Client: The target is 3-hydroxyanthranilate 3,4-dioxygenase.

Target sequence: MSDTQIIRSAEFIASRAWGALDIANMNGITVRLHWTNQPYTWHINDGEEVFAVMDGEVEMHYRENGEEHIVRLKSGDIFYAGIGTEHVAHPCGEARILVIEKEDSV

Starting antibody Fv: VH: EVQLVESGAEVKKPGSSVKVSCKASGGSFFNAAFSWVRQAPGQGLEWMGRIIVPELKTRYAQKFQGRVTITADESTSTAYMELSSLRSEDTAVYYCARHSENLPGIAMAYWGQGTTVTVSS VL: QSALTQPASVSGSLGQSVTISCTGTSSDVRLGFVVSWYQQHPGKAPNLMIYDTNRQSGVSNRFSGSKSGNTASLTISGLQAEDEADYYCSSLARGRAIVFGGGTKLTVL

Predicted starting complex, target first:
């Protein structure tokens, strides 16, 4: 039916923080655009994740080797999380984030 | 301060289902993750599953996959665990636990008082 | 099925120290760098004591956690009567599950 889409990420709003627009599933790799104005929660990735800030800014807290780090991600910045990365995203106001990961990953 | 209050004790027959509630107060419910942990009489702790509230994502222990459903209702700040096809070995105390929003990792920082579920014919 | 092995019991005299071990398998505890410890008195809910290697707020400095390889340890120094309880370790296991060890009953002599 509709094959080609133009998605203007800065215009996306979901009914609920971290609500997502499902863009594609490419052989088990999902591409989803999230809108949020609320922090997520601490969690540990069991798969690889690409977290690209499309609009707004995100303060990312993550742990590596038992040490907590905080990094500010601006629009256009990409955070790659490998397996076993603990992290939590805190939007600065509203943010739109493109998440690319294996289907059924956290 | 975070507090978790569970629903009251239940007596159930084999083959039925039970749904235990966990009312949370304090802290942000939306930014939370809740686990359900049970303990049969004289036995150890057994993790059943967890819900991560922002996306309502769930994970279940393999043993309970297909019988357990964990949900959350933001409007009432309440997490739920439903266990179906009950058997006598499901007799246990069922705890809800909230993971810490201030501590990275899997730590279950806050616990409900426990709900006794007895399965008998 | 537990992927974490704890001794069934340990004992120690008042004022002494005890250590409770928690050993995972490499296939089940791939992300076992995050180990939490819980204390449970009879008839009560578990209480978080240690997360990773850090004490939970309000927990006495007599309690300490450490880890090396696939083994985590809880050490309780200056044993007191109220330390008599069951102790559980917990970690993230393969398949995104959280697992508990089988528990250790501490008896204070």
């Amino acid at each position: 039916m509709s094959d080609t889409q133009i998605i203007r990420s800065a215009e996306f709003i979901a009914s609920r923080a971290w609500g997502a627009l499902d863009i594609a599933n490419m052989n088990g790799i999902t591409v989803r655009l999230h809108w949020t104005n609320q922090p997520y929660t601490w969690h540990i990735n069991d798969g690889e994740e690409v977290f690209a800030v499309m609009d707004g800014e995100v303060e990312m807290h993550y742990r590596e080797n038992g040490e907590e780090h905080i990094v500010r991600l601006k629009s256009g910045d990409i955070f790659y999380a490998g397996i076993g990365t603990e992290h939590v995203a805190h939007p600065c106001g509203e943010a739109r984030i493109l998440v690319i990961e294996k289907e059924d990953s956290v | 301060e975070v507090q978790l209050v569970e629903s009251g004790a239940e007596v159930k027959k084999p083959g039925s289902s039970v749904k235990v509630s966990c009312k949370a107060s304090g802290g942000s419910f939306f930014n939370a993750a809740f686990s359900w942990v049970r303990q049969a009489p004289g036995q150890g702790l057994e993790w059943m599953g967890r819900i991560i509230v922002p996306e309502l994502k769930t994970r279940y222990a393999q043993k309970f996959q297909g019988r357990v459903t964990i949900t959350a209702d933001e409007s009432t700040s309440t997490a739920y665990m439903e266990l179906s096809s009950l058997r006598s070995e499901d007799t246990a105390v069922y705890y809800c636990a909230r993971h810490s929003e201030n501590l990275p990792g899997i730590a279950m920082a806050y616990w409900g008082q426990g709900t006794t579920v007895t399965v008998s014919s | 099925q537990s992927a974490l092995t704890q001794p069934a019991s340990v004992s120690g005299s008042l004022g002494q120290s005890v250590t409770i071990s928690c050993t995972g398998t490499s296939s089940d505890v791939r992300l076992g760098f995050v180990v939490s410890w819980y204390q449970q008195h009879p008839g009560k809910a578990p209480n978080l004591m240690i997360y990773d290697t850090n004490r939970q707020s309000g927990v006495s400095n007599r309690f300490s956690g450490s880890k090396s390889g696939n083994t985590a340890s809880l050490t309780i120094s200056g044993l007191q009567a109220e330390d008599e309880a069951d102790y559980y370790c917990s970690s993230l296991a393969r398949g995104r599950a959280i697992v508990f060890g089988g528990g250790t009953k501490l008896t204070v002599l």

Consultant: Every structure and outcome here comes from comparing computed models, not from measurement.

Client: The first step is heavy N31S, numbering each chain sequentially. Hypothetically, would it make binding worse or better?

Consultant: Better, by prediction, so it becomes the parent, the design that further swaps build on. In CDR-H1, heavy Asn31 hydrogen-bonds to the backbone of target Pro39, while its own backbone bonds to target Thr41. Serine keeps both bonds, so the contacts don't explain the gain.

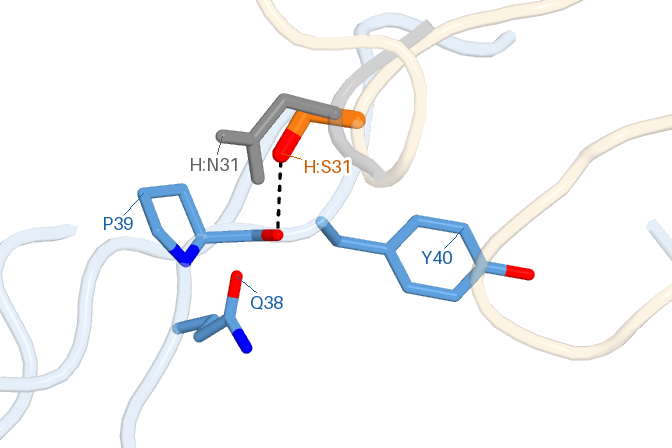
Heavy N31S with target Gln38, Pro39 and Tyr40, the old side chain in gray, the new in orange and the target in blue. Here and below, any dashes link polar atoms that lie close in one sampled model; the text goes by what most predictions agree on, which may be fewer bonds.

Client: Is heavy E101L predicted to strengthen or weaken binding?

Consultant: Predicted to weaken it, so the parent stays. Heavy Glu101 in CDR-H3 only grazes target Trp42. Leucine rests against target His43 and Val106 and forms a backbone bond with target Ile44. However, the pose shifts, and heavy Phe30 loses target Arg16, Ala17 and Gln38, which may outweigh the local gain.

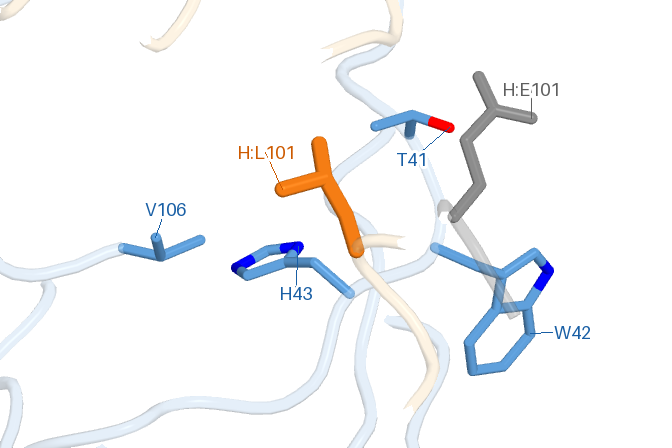
Heavy E101L with target Thr41, Trp42, His43 and Val106, the old binder overlaid on the new pose.

Client: In deciding what to keep, should we expect heavy P54V to bind worse than the parent?

Consultant: Yes, it is predicted to bind worse and is dropped. Heavy Pro54 in CDR-H2 lies against target Trp18 and Tyr40, and its backbone bonds to target Arg16. Valine yields no reliable pose, so its contacts are unknown. Proline's ring may hold the loop in shape.

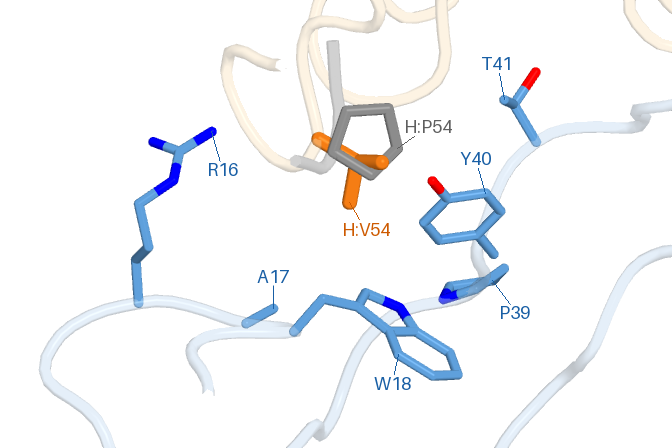
Heavy P54V with target Arg16, Trp18 and Tyr40.

Client: Would heavy S31R be preferred over the parent for engaging the target?

Consultant: No, neither is predicted to bind better, so serine stays. Arginine keeps the backbone bond to target Thr41, leans on target Pro39 and bonds to the backbone of target Tyr40. Changes elsewhere may cancel out: heavy Arg59 gains a salt bridge to target Asp46, while losses include light Asp52's bridge to target Arg63.

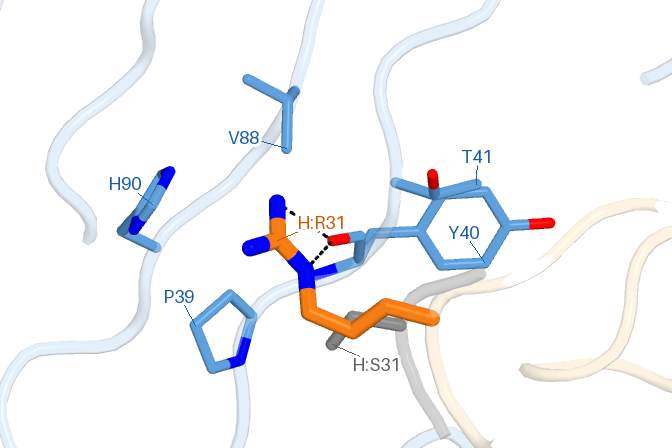
Heavy S31R with target Pro39, Tyr40 and Thr41.

Client: Would heavy P54G hurt the binder's grip?

Consultant: Yes, predicted binding weakens greatly, and proline stays. The model cannot place this variant with confidence. Glycine offers no side chain to target Trp18 and Tyr40 and makes a backbone more flexible, both plausible costs.

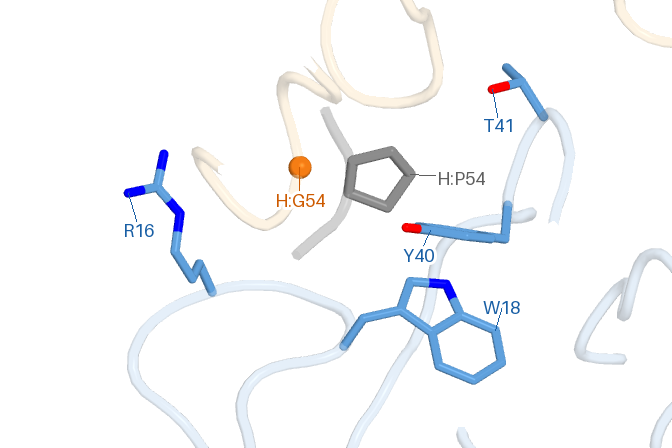
Heavy P54G with target Arg16, Trp18 and Tyr40.

Client: Hypothetically, would heavy E55F make binding worse or better?

Consultant: Far worse in the prediction, so it is dropped. Heavy Glu55 in CDR-H2 forms a salt bridge with target Arg32, and both touches and hydrogen-bonds to target Tyr40. No dependable pose emerges with phenylalanine, perhaps because its ring can supply neither the charge nor the hydrogen bond.

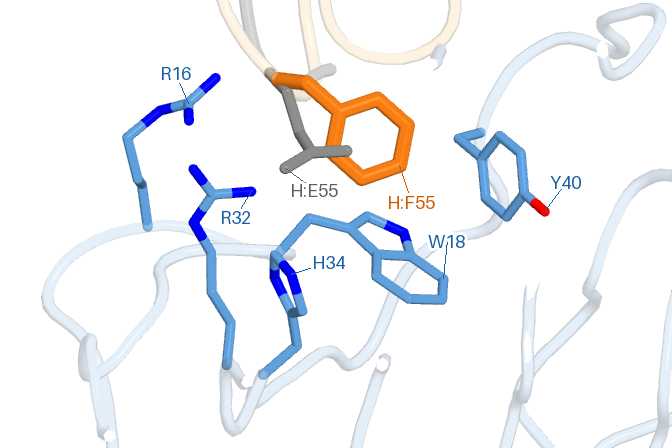
Heavy E55F with target Arg32, His34 and Tyr40.

Client: Is light L31A predicted to strengthen or weaken binding?

Consultant: Predicted to weaken it, so leucine stays. Light Leu31 in CDR-L1 sits against target Gly84, whereas alanine makes no lasting contact. Light Arg96 gains packing against target Asp104, but heavy Pro104 loses target Trp42 and Arg63. Leucine's reach may help seat the neighbouring CDR-H3.

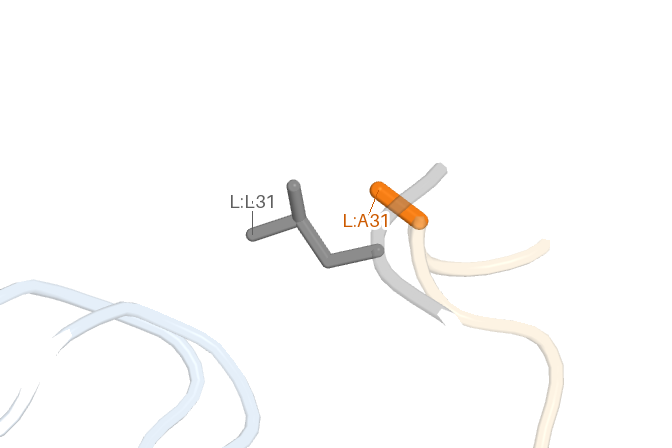
Light L31A, the old binder overlaid on the new pose, with no target residue near enough to draw.

Client: Should we expect heavy P54N to bind worse than the parent?

Consultant: Yes, far worse by prediction, so the parent stands. There is no trustworthy pose to inspect. Polar asparagine is probably a poor substitute for a rigid hydrocarbon ring beside the aromatic target residues Trp18 and Tyr40.

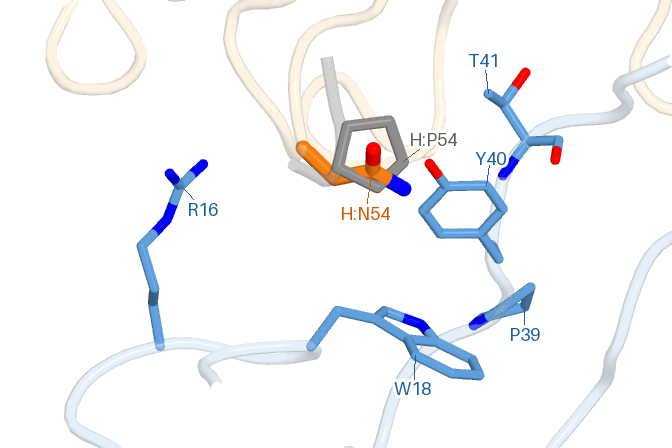
Heavy P54N with target Arg16, Trp18 and Tyr40.

Client: Would heavy F30S be preferred over the parent?

Consultant: No, the parent is predicted to bind far better and is kept. Heavy Phe30 in CDR-H1 nestles against target Arg16, Ala17, Trp18 and Gln38. With serine, the binder's placement is uncertain. A small hydroxyl side chain presumably cannot cover the surface that the broad ring spans.

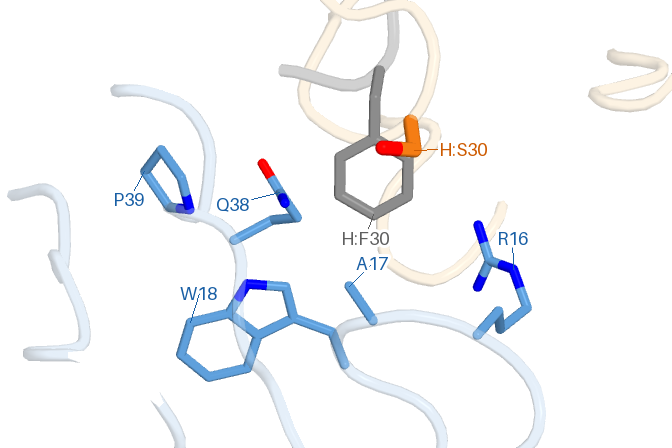
Heavy F30S with target Arg16, Ala17, Trp18 and Gln38.

Client: Would heavy H99N hurt the binder's grip?

Consultant: No, the predicted grip improves greatly, and this becomes the parent. Heavy His99 in CDR-H3 has no consistent target contact, whereas asparagine hydrogen-bonds to target Thr41. Nearby, heavy Asn102 gains a backbone bond to target Arg63, and heavy Pro104 leaves that arginine and meets target His43 and Ile44. Heavy Gly105's bond to target Glu86 and light Asp52's bridge to target Arg63 are lost. The compact amide may let the loop settle more favorably overall.

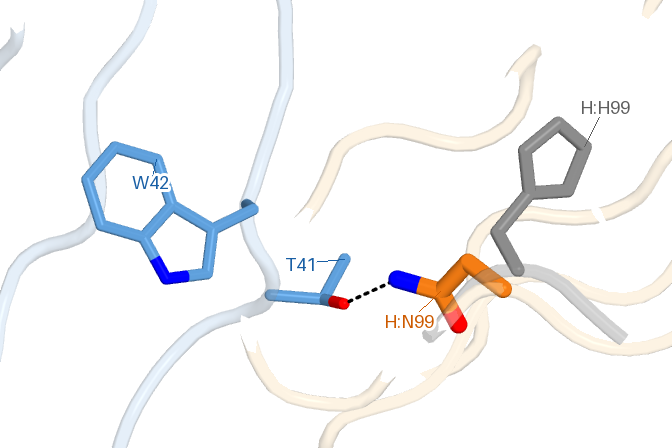
Heavy H99N with target Thr41 and Trp42.

Client: Hypothetically, would heavy A32H make binding worse or better?

Consultant: Neither, as modelled, so alanine stays. At this CDR-H1 position, both residues merely brush target Thr41. Elsewhere, heavy Ile106 replaces light Leu92 against target Ile44, and light Phe33 meets target Ile83 and Gly84 as light Leu31 loses that isoleucine. It looks like an even exchange.

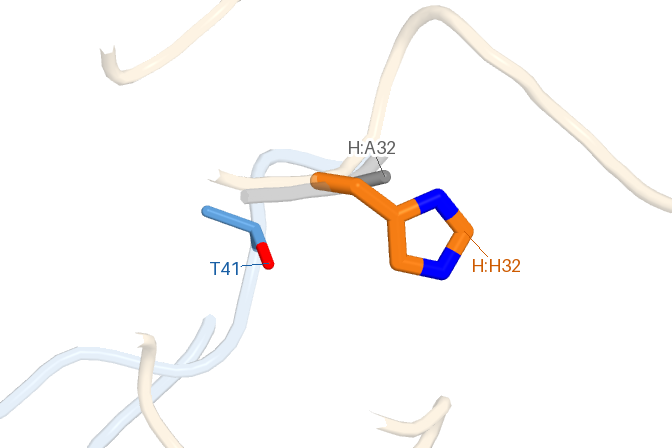
Heavy A32H with target Thr41.

Client: Is heavy E55W predicted to strengthen or weaken binding?

Consultant: Predicted to weaken it, so glutamate stays. Tryptophan spreads over target Ala20, Arg32, His34 and Tyr40 but gives up glutamate's salt bridge and hydrogen bond. Heavy Lys57 also loses its bridge to target Glu101, though it escapes the like charge of target Arg32. Together with the phenylalanine result, this suggests that aromatic bulk cannot replace the polar pairing.

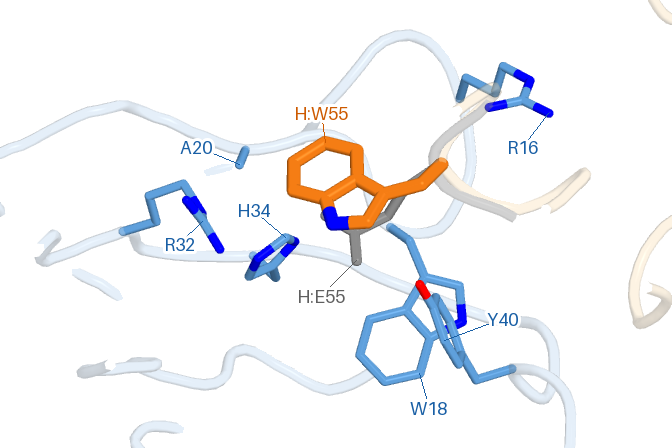
Heavy E55W with target Ala20, Arg32, His34 and Tyr40.

Client: Should we expect heavy P54T to bind worse than the parent?

Consultant: Yes, it is predicted to bind worse, and proline stays. Threonine keeps the backbone bond to target Arg16 and still meets target Trp18 and Tyr40. It lacks the contact proline makes with target Thr41 in this parent, and heavy Ser31 loses its bond to the backbone of target Tyr40. Threonine and valine cost less than glycine and asparagine, so their branched shape may partly mimic the ring.

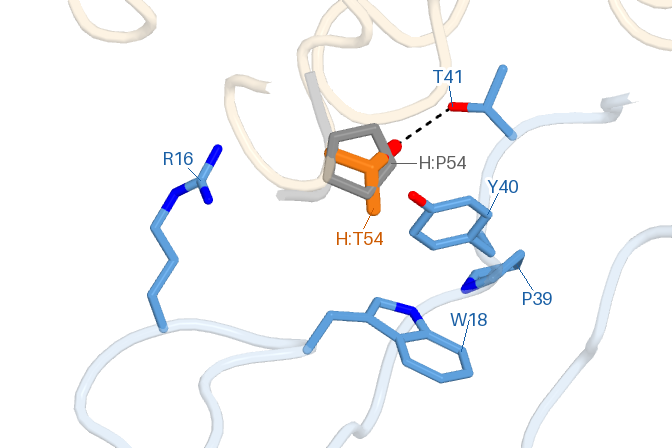
Heavy P54T with target Arg16, Trp18, Tyr40 and Thr41.

Client: Would light R96N be preferred over the parent?

Consultant: Yes, it is predicted to bind better and becomes the parent. Light Arg96 in CDR-L3 lies against target Asp46, Ser105 and Val106, forming a salt bridge with the aspartate. Asparagine keeps only the packing against target Asp46, while heavy Glu101 gains a backbone bond to target Trp42. That bond may help, but it also appears with heavy E55W, so the contacts don't fully explain the gain.

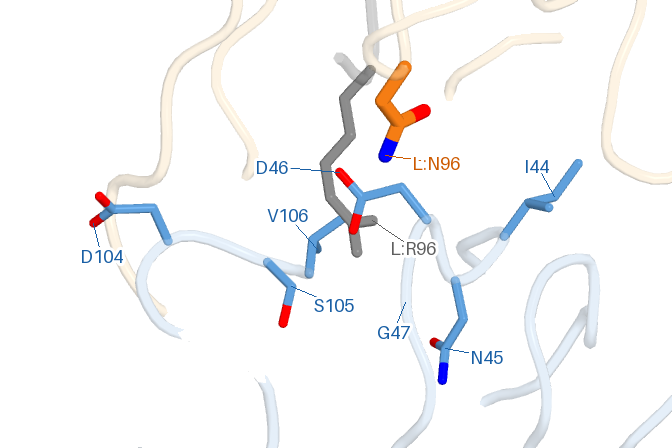
Light R96N with target Asp46, Ser105 and Val106.

Client: Would light R30I hurt the binder's grip?

Consultant: No, predicted binding holds steady, and the parent is unchanged. Light Arg30 in CDR-L1 only skims target Ile83, and isoleucine makes no persistent contact, so there seems little to lose here.

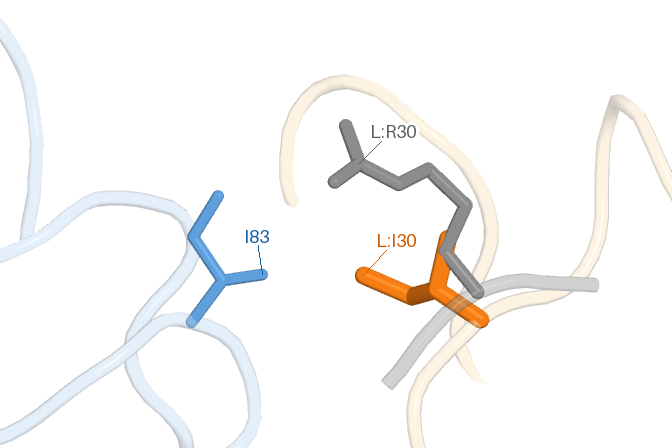
Light R30I with target Ile83.

Client: Which design ranks best overall?

Consultant: The one with heavy N31S + heavy H99N + light R96N, predicted to bind far better than the start, in a confidently modelled pose.

Its sequence: VH: EVQLVESGAEVKKPGSSVKVSCKASGGSFFSAAFSWVRQAPGQGLEWMGRIIVPELKTRYAQKFQGRVTITADESTSTAYMELSSLRSEDTAVYYCARNSENLPGIAMAYWGQGTTVTVSS VL: QSALTQPASVSGSLGQSVTISCTGTSSDVRLGFVVSWYQQHPGKAPNLMIYDTNRQSGVSNRFSGSKSGNTASLTISGLQAEDEADYYCSSLARGNAIVFGGGTKLTVL

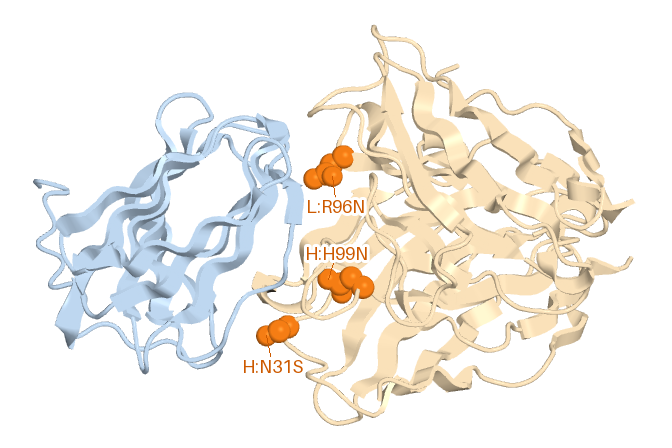
The whole final complex, with the target pale blue, the binder pale orange and the side chains of heavy N31S + heavy H99N + light R96N as orange spheres.

Client: What does this target want from a binder?

Consultant: The predictions favor an interface carried mainly by the heavy chain. Around target Arg16, Trp18 and Tyr40, they favor a broad aromatic ring at heavy 30 and proline at heavy 54, with an acidic side chain at heavy 55 facing target Arg32. Along target Pro39 to Thr41, they favor compact hydrogen-bonding residues: asparagine at heavy 99 and serine at heavy 31, where arginine does about as well. On the light chain, they prefer leucine to alanine at 31 and asparagine to arginine at 96.

They argue against shrinking heavy Phe30, replacing heavy Pro54, making heavy Glu55 aromatic or putting leucine at heavy 101. Extra local contact does not ensure better predicted binding, so judge each swap by what happens across the whole interface.